The target is an HPr family phosphocarrier protein from Thermoactinomyces, or possibly one domain of it. The site lies across helices and their neighbouring loops, and mixes acidic, amide and hydrophobic side chains. The binder is an antibody Fv. All structures and changes in binding described here come from computation, not experiment.

Target sequence: MKELRFQCKIPSRIPLEKMIQFVQKIDQFDSVILIQSQHTTINGRSLLGMCILATGLVNSQVTLLISGPDAQMVFEQMKDLLFEKAG

Starting antibody: VH: EVQLVESGGGVVQPGGSLRLSCVASGFTFSDNNMNWVRQAPGKGLEWVAFVSRFLGTKYYAESVRGRFTISRDDSKNTVFLQMDSLRPEDTAIYYCAKLSVSPDPDDPPEAGFHWGQGTLVTVSS VL: QSALTQPASVSGSPGQSITISCTGTSSDLGKDTPVSWYRQHPGEAPKAIIFDTSKRPSGISNRFSGSKFGNTASLTISGLQAEDEADYYCAAPTFSIPWLFGGGTKVTVL

Predicted starting complex, target first:
Amino acid sequence: MKELRFQCKIPSRIPLEKMIQFVQKIDQFDSVILIQSQHTTINGRSLLGMCILATGLVNSQVTLLISGPDAQMVFEQMKDLLFEKAG
Amino acid sequence: EVQLVESGGGVVQPGGSLRLSCVASGFTFSDNNMNWVRQAPGKGLEWVAFVSRFLGTKYYAESVRGRFTISRDDSKNTVFLQMDSLRPEDTAIYYCAKLSVSPDPDDPPEAGFHWGQGTLVTVSS
Amino acid sequence: QSALTQPASVSGSPGQSITISCTGTSSDLGKDTPVSWYRQHPGEAPKAIIFDTSKRPSGISNRFSGSKFGNTASLTISGLQAEDEADYYCAAPTFSIPWLFGGGTKVTVL
């Protein structure tokens, strides 16, 4: 089982549309996605969990855990959400 | 042990319809994406359709788009393939398949796709 | 429809090693794309022999090994035996469709 750990800072704003697109896009993959802070663990496949992330953990440092056979492919999708391209 | 049992195959004329079923056991069905893969006589494996766990997002091979519909019933541990407007080129053994993955660190290692025994669909006049 | 590219056939003598290639585009078989391999004896369902590019399921002989370099995955069978005569398929998840299979390779043991 492949496991990726990545430290990142939650952006000040994640549009709801982008969270919906992310959740829909990763639905084809098999890897587990966990987003951990000191106080909570969020399921990255859950839109409700992503909304909690975007409202309650803004600017927080979190650990992104992705584990499974397609973990790197899922990580590339997470980068698109968390590291929005300029312009 | 994981088991996938396909049924519903048979002989049908071109333009006809069939509904395939795949009953699953030995794993948590609702946690698993499900696939149909077919193999025409003397030919290779061709992925046909996919339905995701949770959201139920559906994907189809271009050769069947608009004619086949995949669905799942998590309460019955069953995935379905509704095949309409069947053509002779749809003649194949249809396999139900799932990826053997476990996100739980206490579970056994992954083992790629697990396959059912297949069900034969023959489309001929 | 597109498929991963495999040779149609590969043959070898008992005891030799053979290698089956599986090639895709950079979008279908990228650097981080896991590849699985399936063996199918006549009249049987496919059976997984390699997953996650190089790992073997329980019960699969260590004579089978997998690797990937660039956009090409490889299945190697060492110590070729009569029972290895079968069809072999690679498969990979892609961003555009969930799964893409290779066209298959018939292995013949001479």

Numbering is sequential along each chain. Antibody residues are labelled heavy or light, and unlabelled residues belong to the target.

In the starting model, heavy Ser52 and Thr57 hydrogen-bond to Asp27, heavy Leu55 rests against Val23 and Asp27, and heavy Phe50 and Tyr59 lie against Gln28. Heavy Arg53 forms a salt bridge with Asp30, while light Phe95 meets Phe29, Met73 and Gln77. This design is the first running best.

The first mutant changes heavy valine 101 to threonine, light aspartate 32 to glutamate, light threonine 94 to methionine and light proline 98 to glutamate. The set is predicted to be harmful. Heavy Val101 had touched Asp30 and Pro69, and light Asp32 lay against Gln72, near the like-charged Glu76. Glutamate keeps that charge and may extend it toward the target. The mutant cannot be placed reliably, however, so its contacts are unknown.

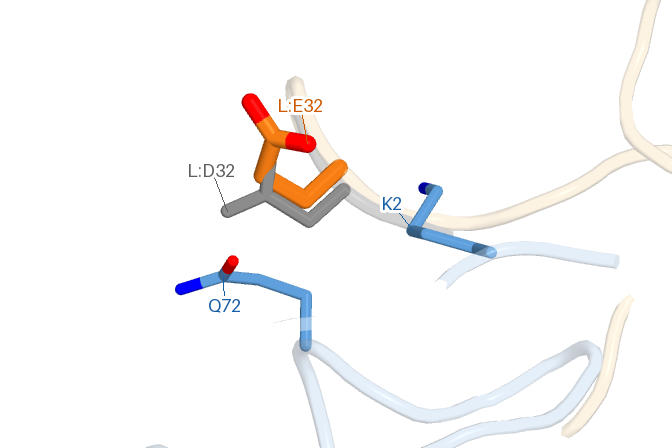
Light aspartate 32 to glutamate, overlaid on the earlier pose near Lys2 and Gln72, with the old side chain gray, the new one orange and target residues blue. The close-ups each come from a single predicted structure, whose polar contacts are dashed; the text counts only contacts that most of the models share.

Changing heavy aspartate 106 to serine and light proline 93 to lysine gives a mutant that is superior by the score. Light Pro93, in CDR-L3, had simply rested on Met73. The lysine keeps that contact, adds Phe29, hydrogen-bonds to the Gln28 backbone and forms salt bridges with Asp30 and Asp70. A long, positively charged side chain suits this pair of acidic loop residues. Heavy 106 has no consistent contact in either form, so the lysine is the likelier cause, though it is not tested alone. Both replacements enter the running best.

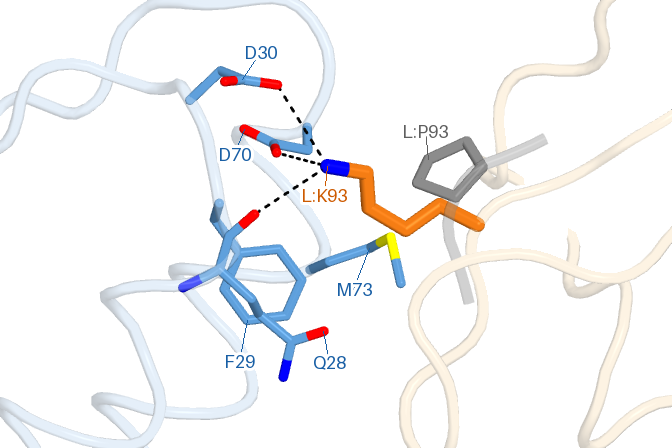
Light proline 93 to lysine, with Gln28, Phe29, Asp30, Asp70 and Met73.

The next mutant takes heavy phenylalanine 50 to isoleucine, heavy serine 100 to arginine, light aspartate 52 to isoleucine and light phenylalanine 95 to tyrosine. It is far inferior by the score, and its position on the target is uncertain. Heavy 50 loses the ring that lay against Gln28, and light 95 gains a hydroxyl that may be awkward beside Met73. The other two positions had only grazed the target.

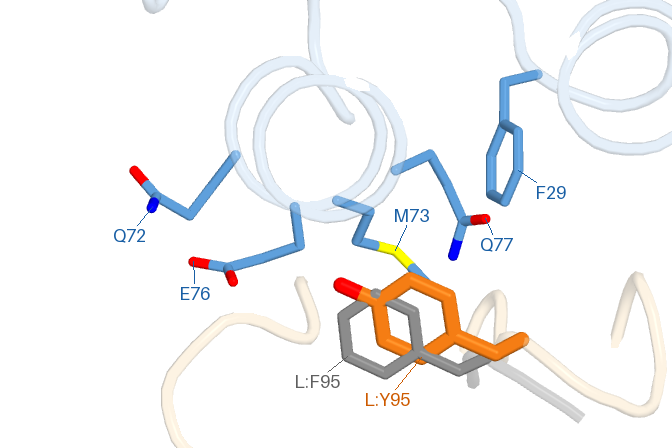
Light phenylalanine 95 to tyrosine, with Phe29, Gln72, Met73, Glu76 and Gln77.

Heavy threonine 57 to arginine, paired with heavy glutamate 110 to leucine, is predicted to be very harmful. Heavy Thr57 had hydrogen-bonded to Asp27 at close range, while heavy Glu110 had no regular partner in the running best. Arginine complements aspartate in charge but may be too long for this space. No dependable model of the complex is available to check that idea.

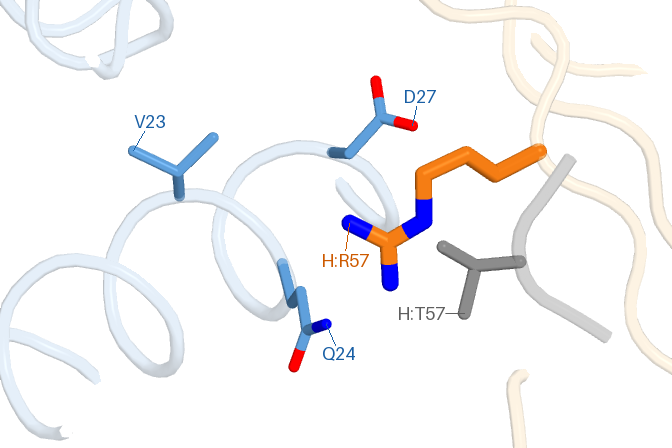
Heavy threonine 57 to arginine, with Val23, Gln24 and Asp27.

With heavy leucine 55 to isoleucine and light aspartate 52 to isoleucine, the mutant is inferior by the score. Heavy Leu55, in CDR-H2, had covered Val23 and Asp27 and bonded to Asp27 through its backbone. Isoleucine branches closer to the backbone and might disturb that fit, but the mutant's placement is unresolved, and the lost charge at light 52 could also matter.

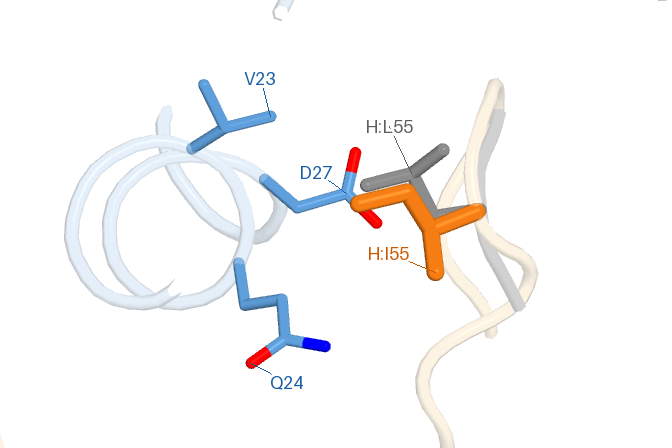
Heavy leucine 55 to isoleucine, with Val23, Gln24 and Asp27.

Another mutant combines heavy phenylalanine 50 to proline, heavy arginine 53 to histidine and light aspartate 52 to asparagine. The predicted harm is large, and no convincing binding arrangement emerges. Proline removes the ring beside Gln28 and may distort the antibody's backbone. Histidine, shorter than arginine and mostly neutral, is a poor substitute in the salt bridge with Asp30.

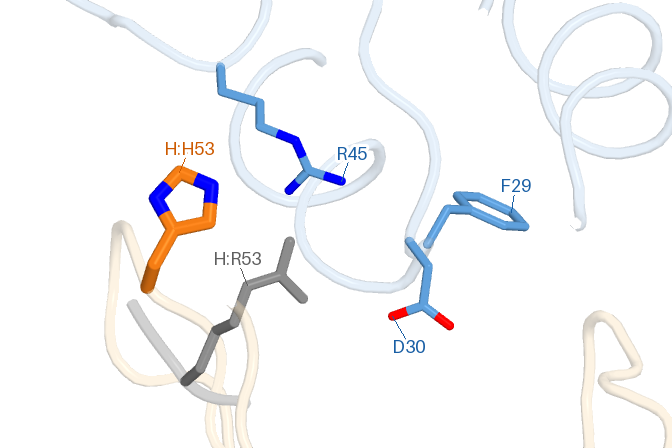
Heavy arginine 53 to histidine, with Phe29, Asp30 and Arg45.

Heavy leucine 55 to arginine, heavy threonine 57 to lysine, light threonine 94 to tyrosine and light phenylalanine 95 to tryptophan are tried together. The result is far inferior by the score. The heavy replacements put long, charged chains where smaller ones met Val23 and Asp27, and the light replacements add bulk near Met73. Crowding is plausible, although the model is too uncertain to show it.

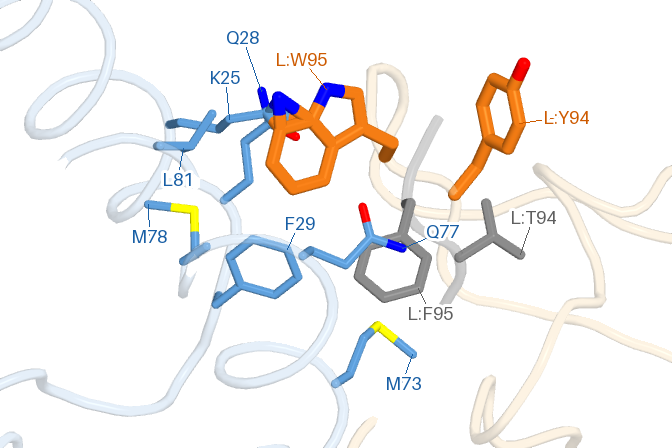
Light phenylalanine 95 to tryptophan and light threonine 94 to tyrosine, with Lys25, Gln28, Phe29, Met73, Gln77 and Met78.

Next come heavy leucine 55 to tyrosine, heavy aspartate 104 to serine, light aspartate 32 to tyrosine and light threonine 53 to aspartate. This combination is predicted to be helpful. Heavy Tyr55 preserves leucine's contacts with Val23 and Asp27 and adds hydrogen bonds to the backbones of Arg45 and Leu47. Its ring supplies nonpolar surface, and its hydroxyl can reach polar groups beyond. Light Tyr32 gives up a salt bridge with Lys2 but stays against Gln72 and removes a negative charge near Glu76. Heavy Ser104 and light Asp53 touch little or nothing, while heavy Thr57 shifts its bond from Asp27 to the Gln24 backbone. The credit cannot be divided, and all four replacements join the running best.

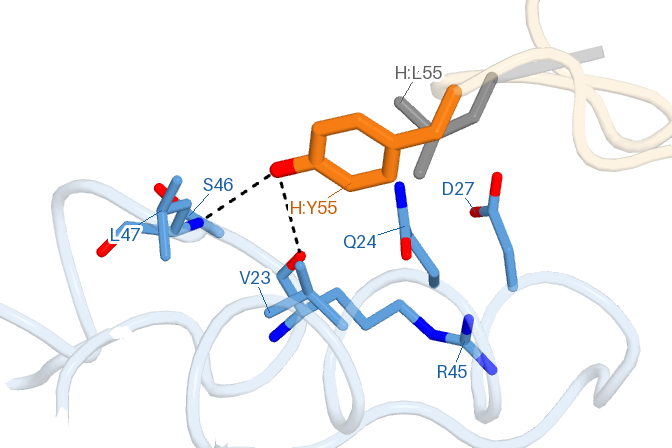
Heavy leucine 55 to tyrosine, with Val23, Gln24, Asp27, Arg45, Ser46 and Leu47.

A mutant carrying heavy serine 52 to threonine, heavy phenylalanine 54 to tyrosine, heavy tyrosine 55 to aspartate and light phenylalanine 95 to isoleucine is far inferior by the score. It cannot be positioned with confidence. Aspartate lacks the reach of heavy Tyr55 and brings a like charge toward Asp27. Threonine may crowd the bond from heavy 52 to that same residue, and light 95 loses the ring that lay on Met73 and Glu76.

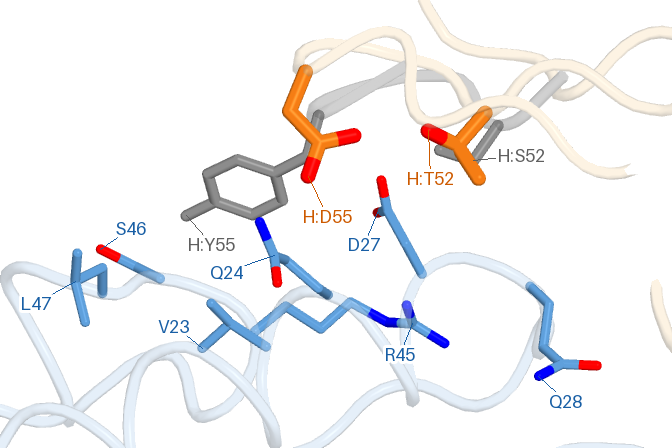
Heavy tyrosine 55 to aspartate and heavy serine 52 to threonine, overlaid on the earlier pose near Val23, Asp27, Gln28, Arg45 and Leu47.

Heavy serine 102 to proline, light lysine 55 to isoleucine and light threonine 94 to leucine are together predicted to be very harmful. Light Lys55 had only brushed Met1, light Thr94 had only brushed Met73, and heavy Ser102 had no lasting contact. These marginal contacts do not explain the outcome, and the mutant yields no trustworthy complex.

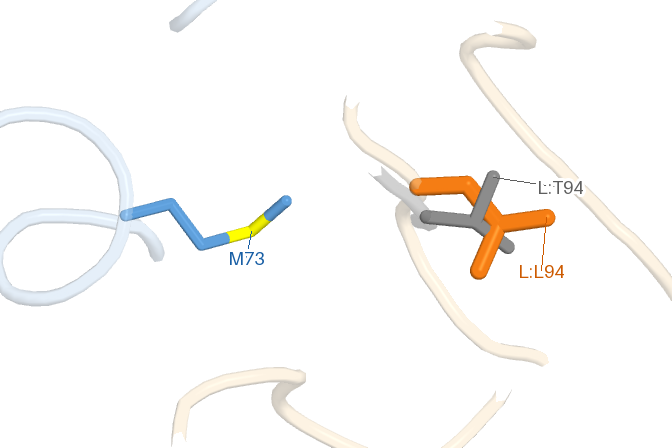
Light threonine 94 to leucine, beside Met73.

Changing heavy tyrosine 55 to leucine, heavy alanine 111 to serine and light isoleucine 97 to proline leaves the mutant inferior by the score. Heavy Leu55 touches Gln24 and Asp27 and keeps the backbone bond to Asp27, but the bonds to Arg45 and Leu47 disappear. The other two positions stay clear of the target, so losing the tyrosine's hydroxyl is a reasonable explanation.

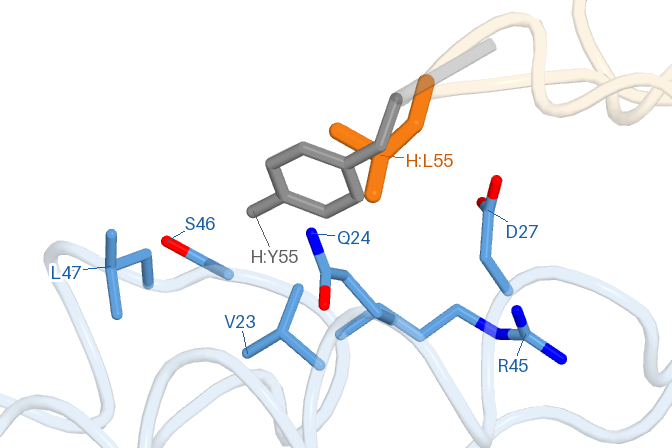
Heavy tyrosine 55 to leucine, with Val23, Gln24, Asp27, Arg45, Ser46 and Leu47.

The following mutant has heavy leucine 99 to methionine, heavy serine 102 to proline and light threonine 94 to leucine. It is superior by the score and becomes the running best. Light 94, previously just grazing Met73, now bonds to Gln28 through its backbone. Light Phe95 gains a similar bond and a contact with Lys25, and heavy Asn33 bonds to the Asp27 backbone. Neither heavy replacement touches the target consistently, which suggests an indirect effect on how the loops sit. Two of these replacements appeared earlier with light Ile55, so that isoleucine may have been costly, or heavy Met99 may make the difference here.

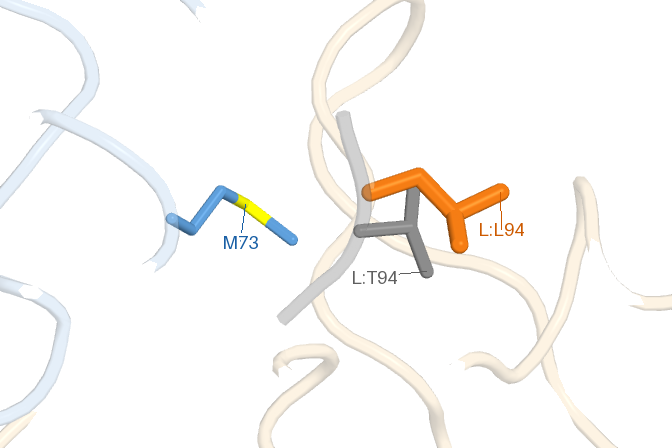
Light threonine 94 to leucine, shown with Met73.

Heavy arginine 53 to histidine, now with heavy threonine 57 to serine, is predicted to be strongly harmful. Histidine loses both the salt bridge with Asp30 and a bond to the Phe29 backbone. Heavy Ser57 trades the Gln24 backbone for Asp27, and heavy Asn33 loses its bonds to the Asp27 and Gln28 backbones. Both mutants with this histidine fare badly, suggesting that arginine is worth keeping despite the nearby positive charge of Arg45.

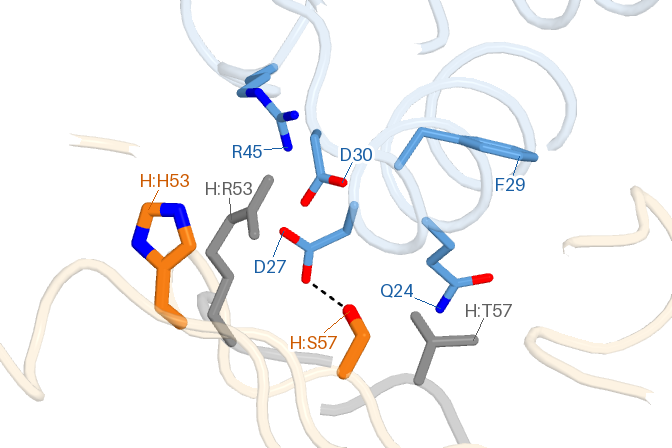
Heavy arginine 53 to histidine and heavy threonine 57 to serine, with Gln24, Asp27, Phe29, Asp30 and Arg45.

Heavy phenylalanine 54 to isoleucine, heavy serine 100 to aspartate, light lysine 93 to serine and light proline 98 to isoleucine make a mutant far inferior by the score. Its placement is unreliable, but the charges offer a likely reason. Serine cannot reproduce the salt bridges from light Lys93 to Asp30 and Asp70, and heavy Asp100 adds negative charge near Asp30.

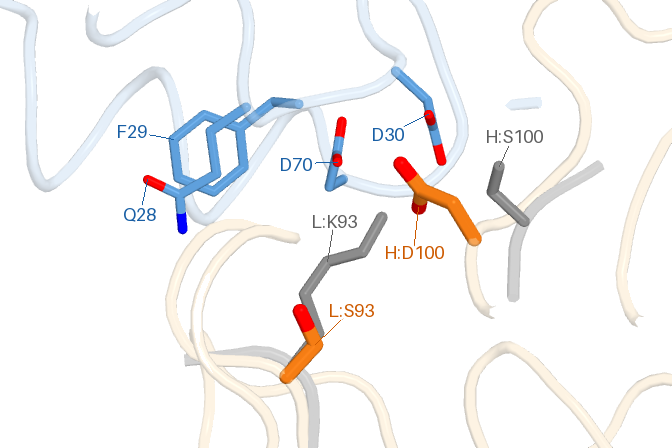
Light lysine 93 to serine and heavy serine 100 to aspartate, overlaid on the earlier pose near Gln28, Phe29, Asp30 and Asp70.

For heavy asparagine 33 to tyrosine with heavy tyrosine 55 to serine, the prediction is again one of large harm, with no well-defined complex. Heavy Asn33, in CDR-H1, had bonded to the Asp27 and Gln28 backbones, where a bulky ring may not fit. Serine keeps a hydroxyl at heavy 55 but is probably too short to cover Val23 or reach Arg45 and Leu47.

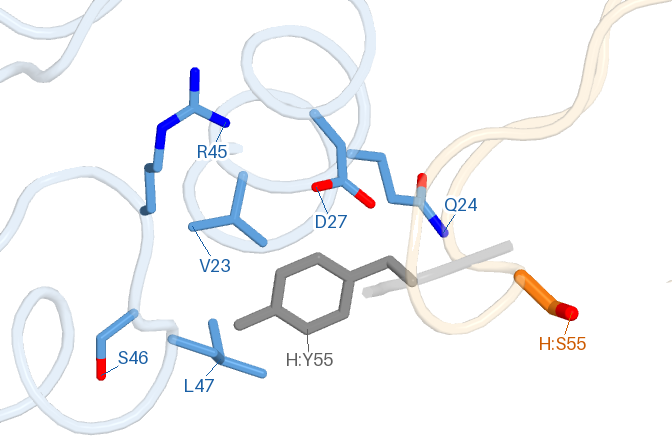
Heavy tyrosine 55 to serine, overlaid on the earlier pose near Val23, Asp27, Arg45 and Leu47.

Heavy tyrosine 55 to leucine and light isoleucine 97 to proline, this time as a pair, are far inferior by the score. Leucine lies against Val23, Gln24 and Asp27 but again lacks the bonds to Arg45 and Leu47. Heavy Asn33 and Arg53 also lose their bonds to the target's backbone. Light 97 gives up only a faint contact with Gln28, although proline could reshape its loop, so the tyrosine's contribution remains an inference.

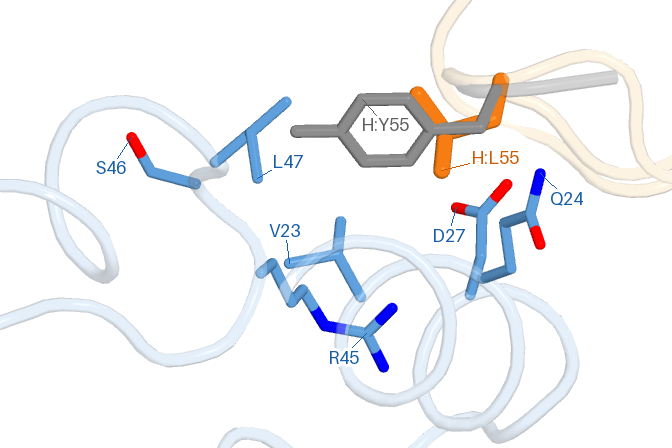
Heavy tyrosine 55 to leucine, beside Val23, Gln24, Asp27, Arg45, Ser46 and Leu47.

The overall best design carries heavy Tyr55, Met99, Pro102, Ser104 and Ser106, with light Tyr32, Asp53, Lys93 and Leu94. It is far superior to the start by the score, and its predicted interface is moderately confident.

Final antibody: VH: EVQLVESGGGVVQPGGSLRLSCVASGFTFSDNNMNWVRQAPGKGLEWVAFVSRFYGTKYYAESVRGRFTISRDDSKNTVFLQMDSLRPEDTAIYYCAKMSVPPSPSDPPEAGFHWGQGTLVTVSS VL: QSALTQPASVSGSPGQSITISCTGTSSDLGKYTPVSWYRQHPGEAPKAIIFDDSKRPSGISNRFSGSKFGNTASLTISGLQAEDEADYYCAAKLFSIPWLFGGGTKVTVL

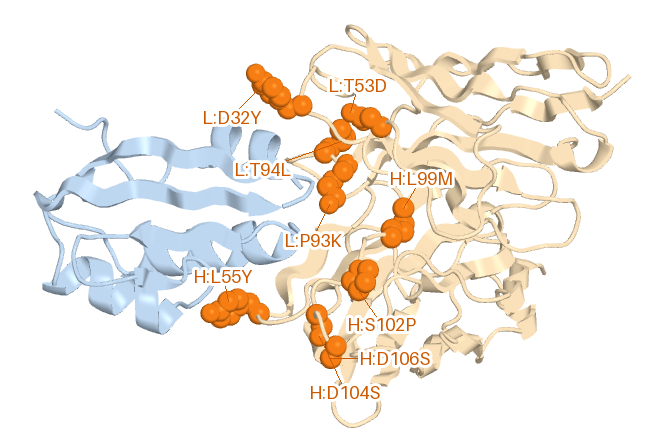
The final complex, with the target pale blue, the antibody pale orange and side chains that differ from the start as orange spheres.

Against this target, the predictions favor long, positive side chains at heavy 53 and light 93, the first pairing with Asp30 and the second with Asp30 and Asp70. Around Asp27 they favor compact hydrogen-bonding residues, namely heavy Asn33, Ser52 and Thr57. Aromatic rings carry much of the rest: heavy Tyr55 spans from Val23 to the Arg45 and Leu47 backbones, heavy Phe50 and Tyr59 meet Gln28, light Tyr32 covers Gln72 and Glu76, and light Phe95 lies against Lys25, Phe29, Gln77 and Met78.

Because every replacement comes in a group, the cautions are provisional. The predictions argue against adding acidic groups near Asp27 or Asp30, shortening the two basic side chains, putting long basic residues at heavy 57, and exchanging heavy Phe50, heavy Tyr55 or light Phe95 for side chains of a different size or shape.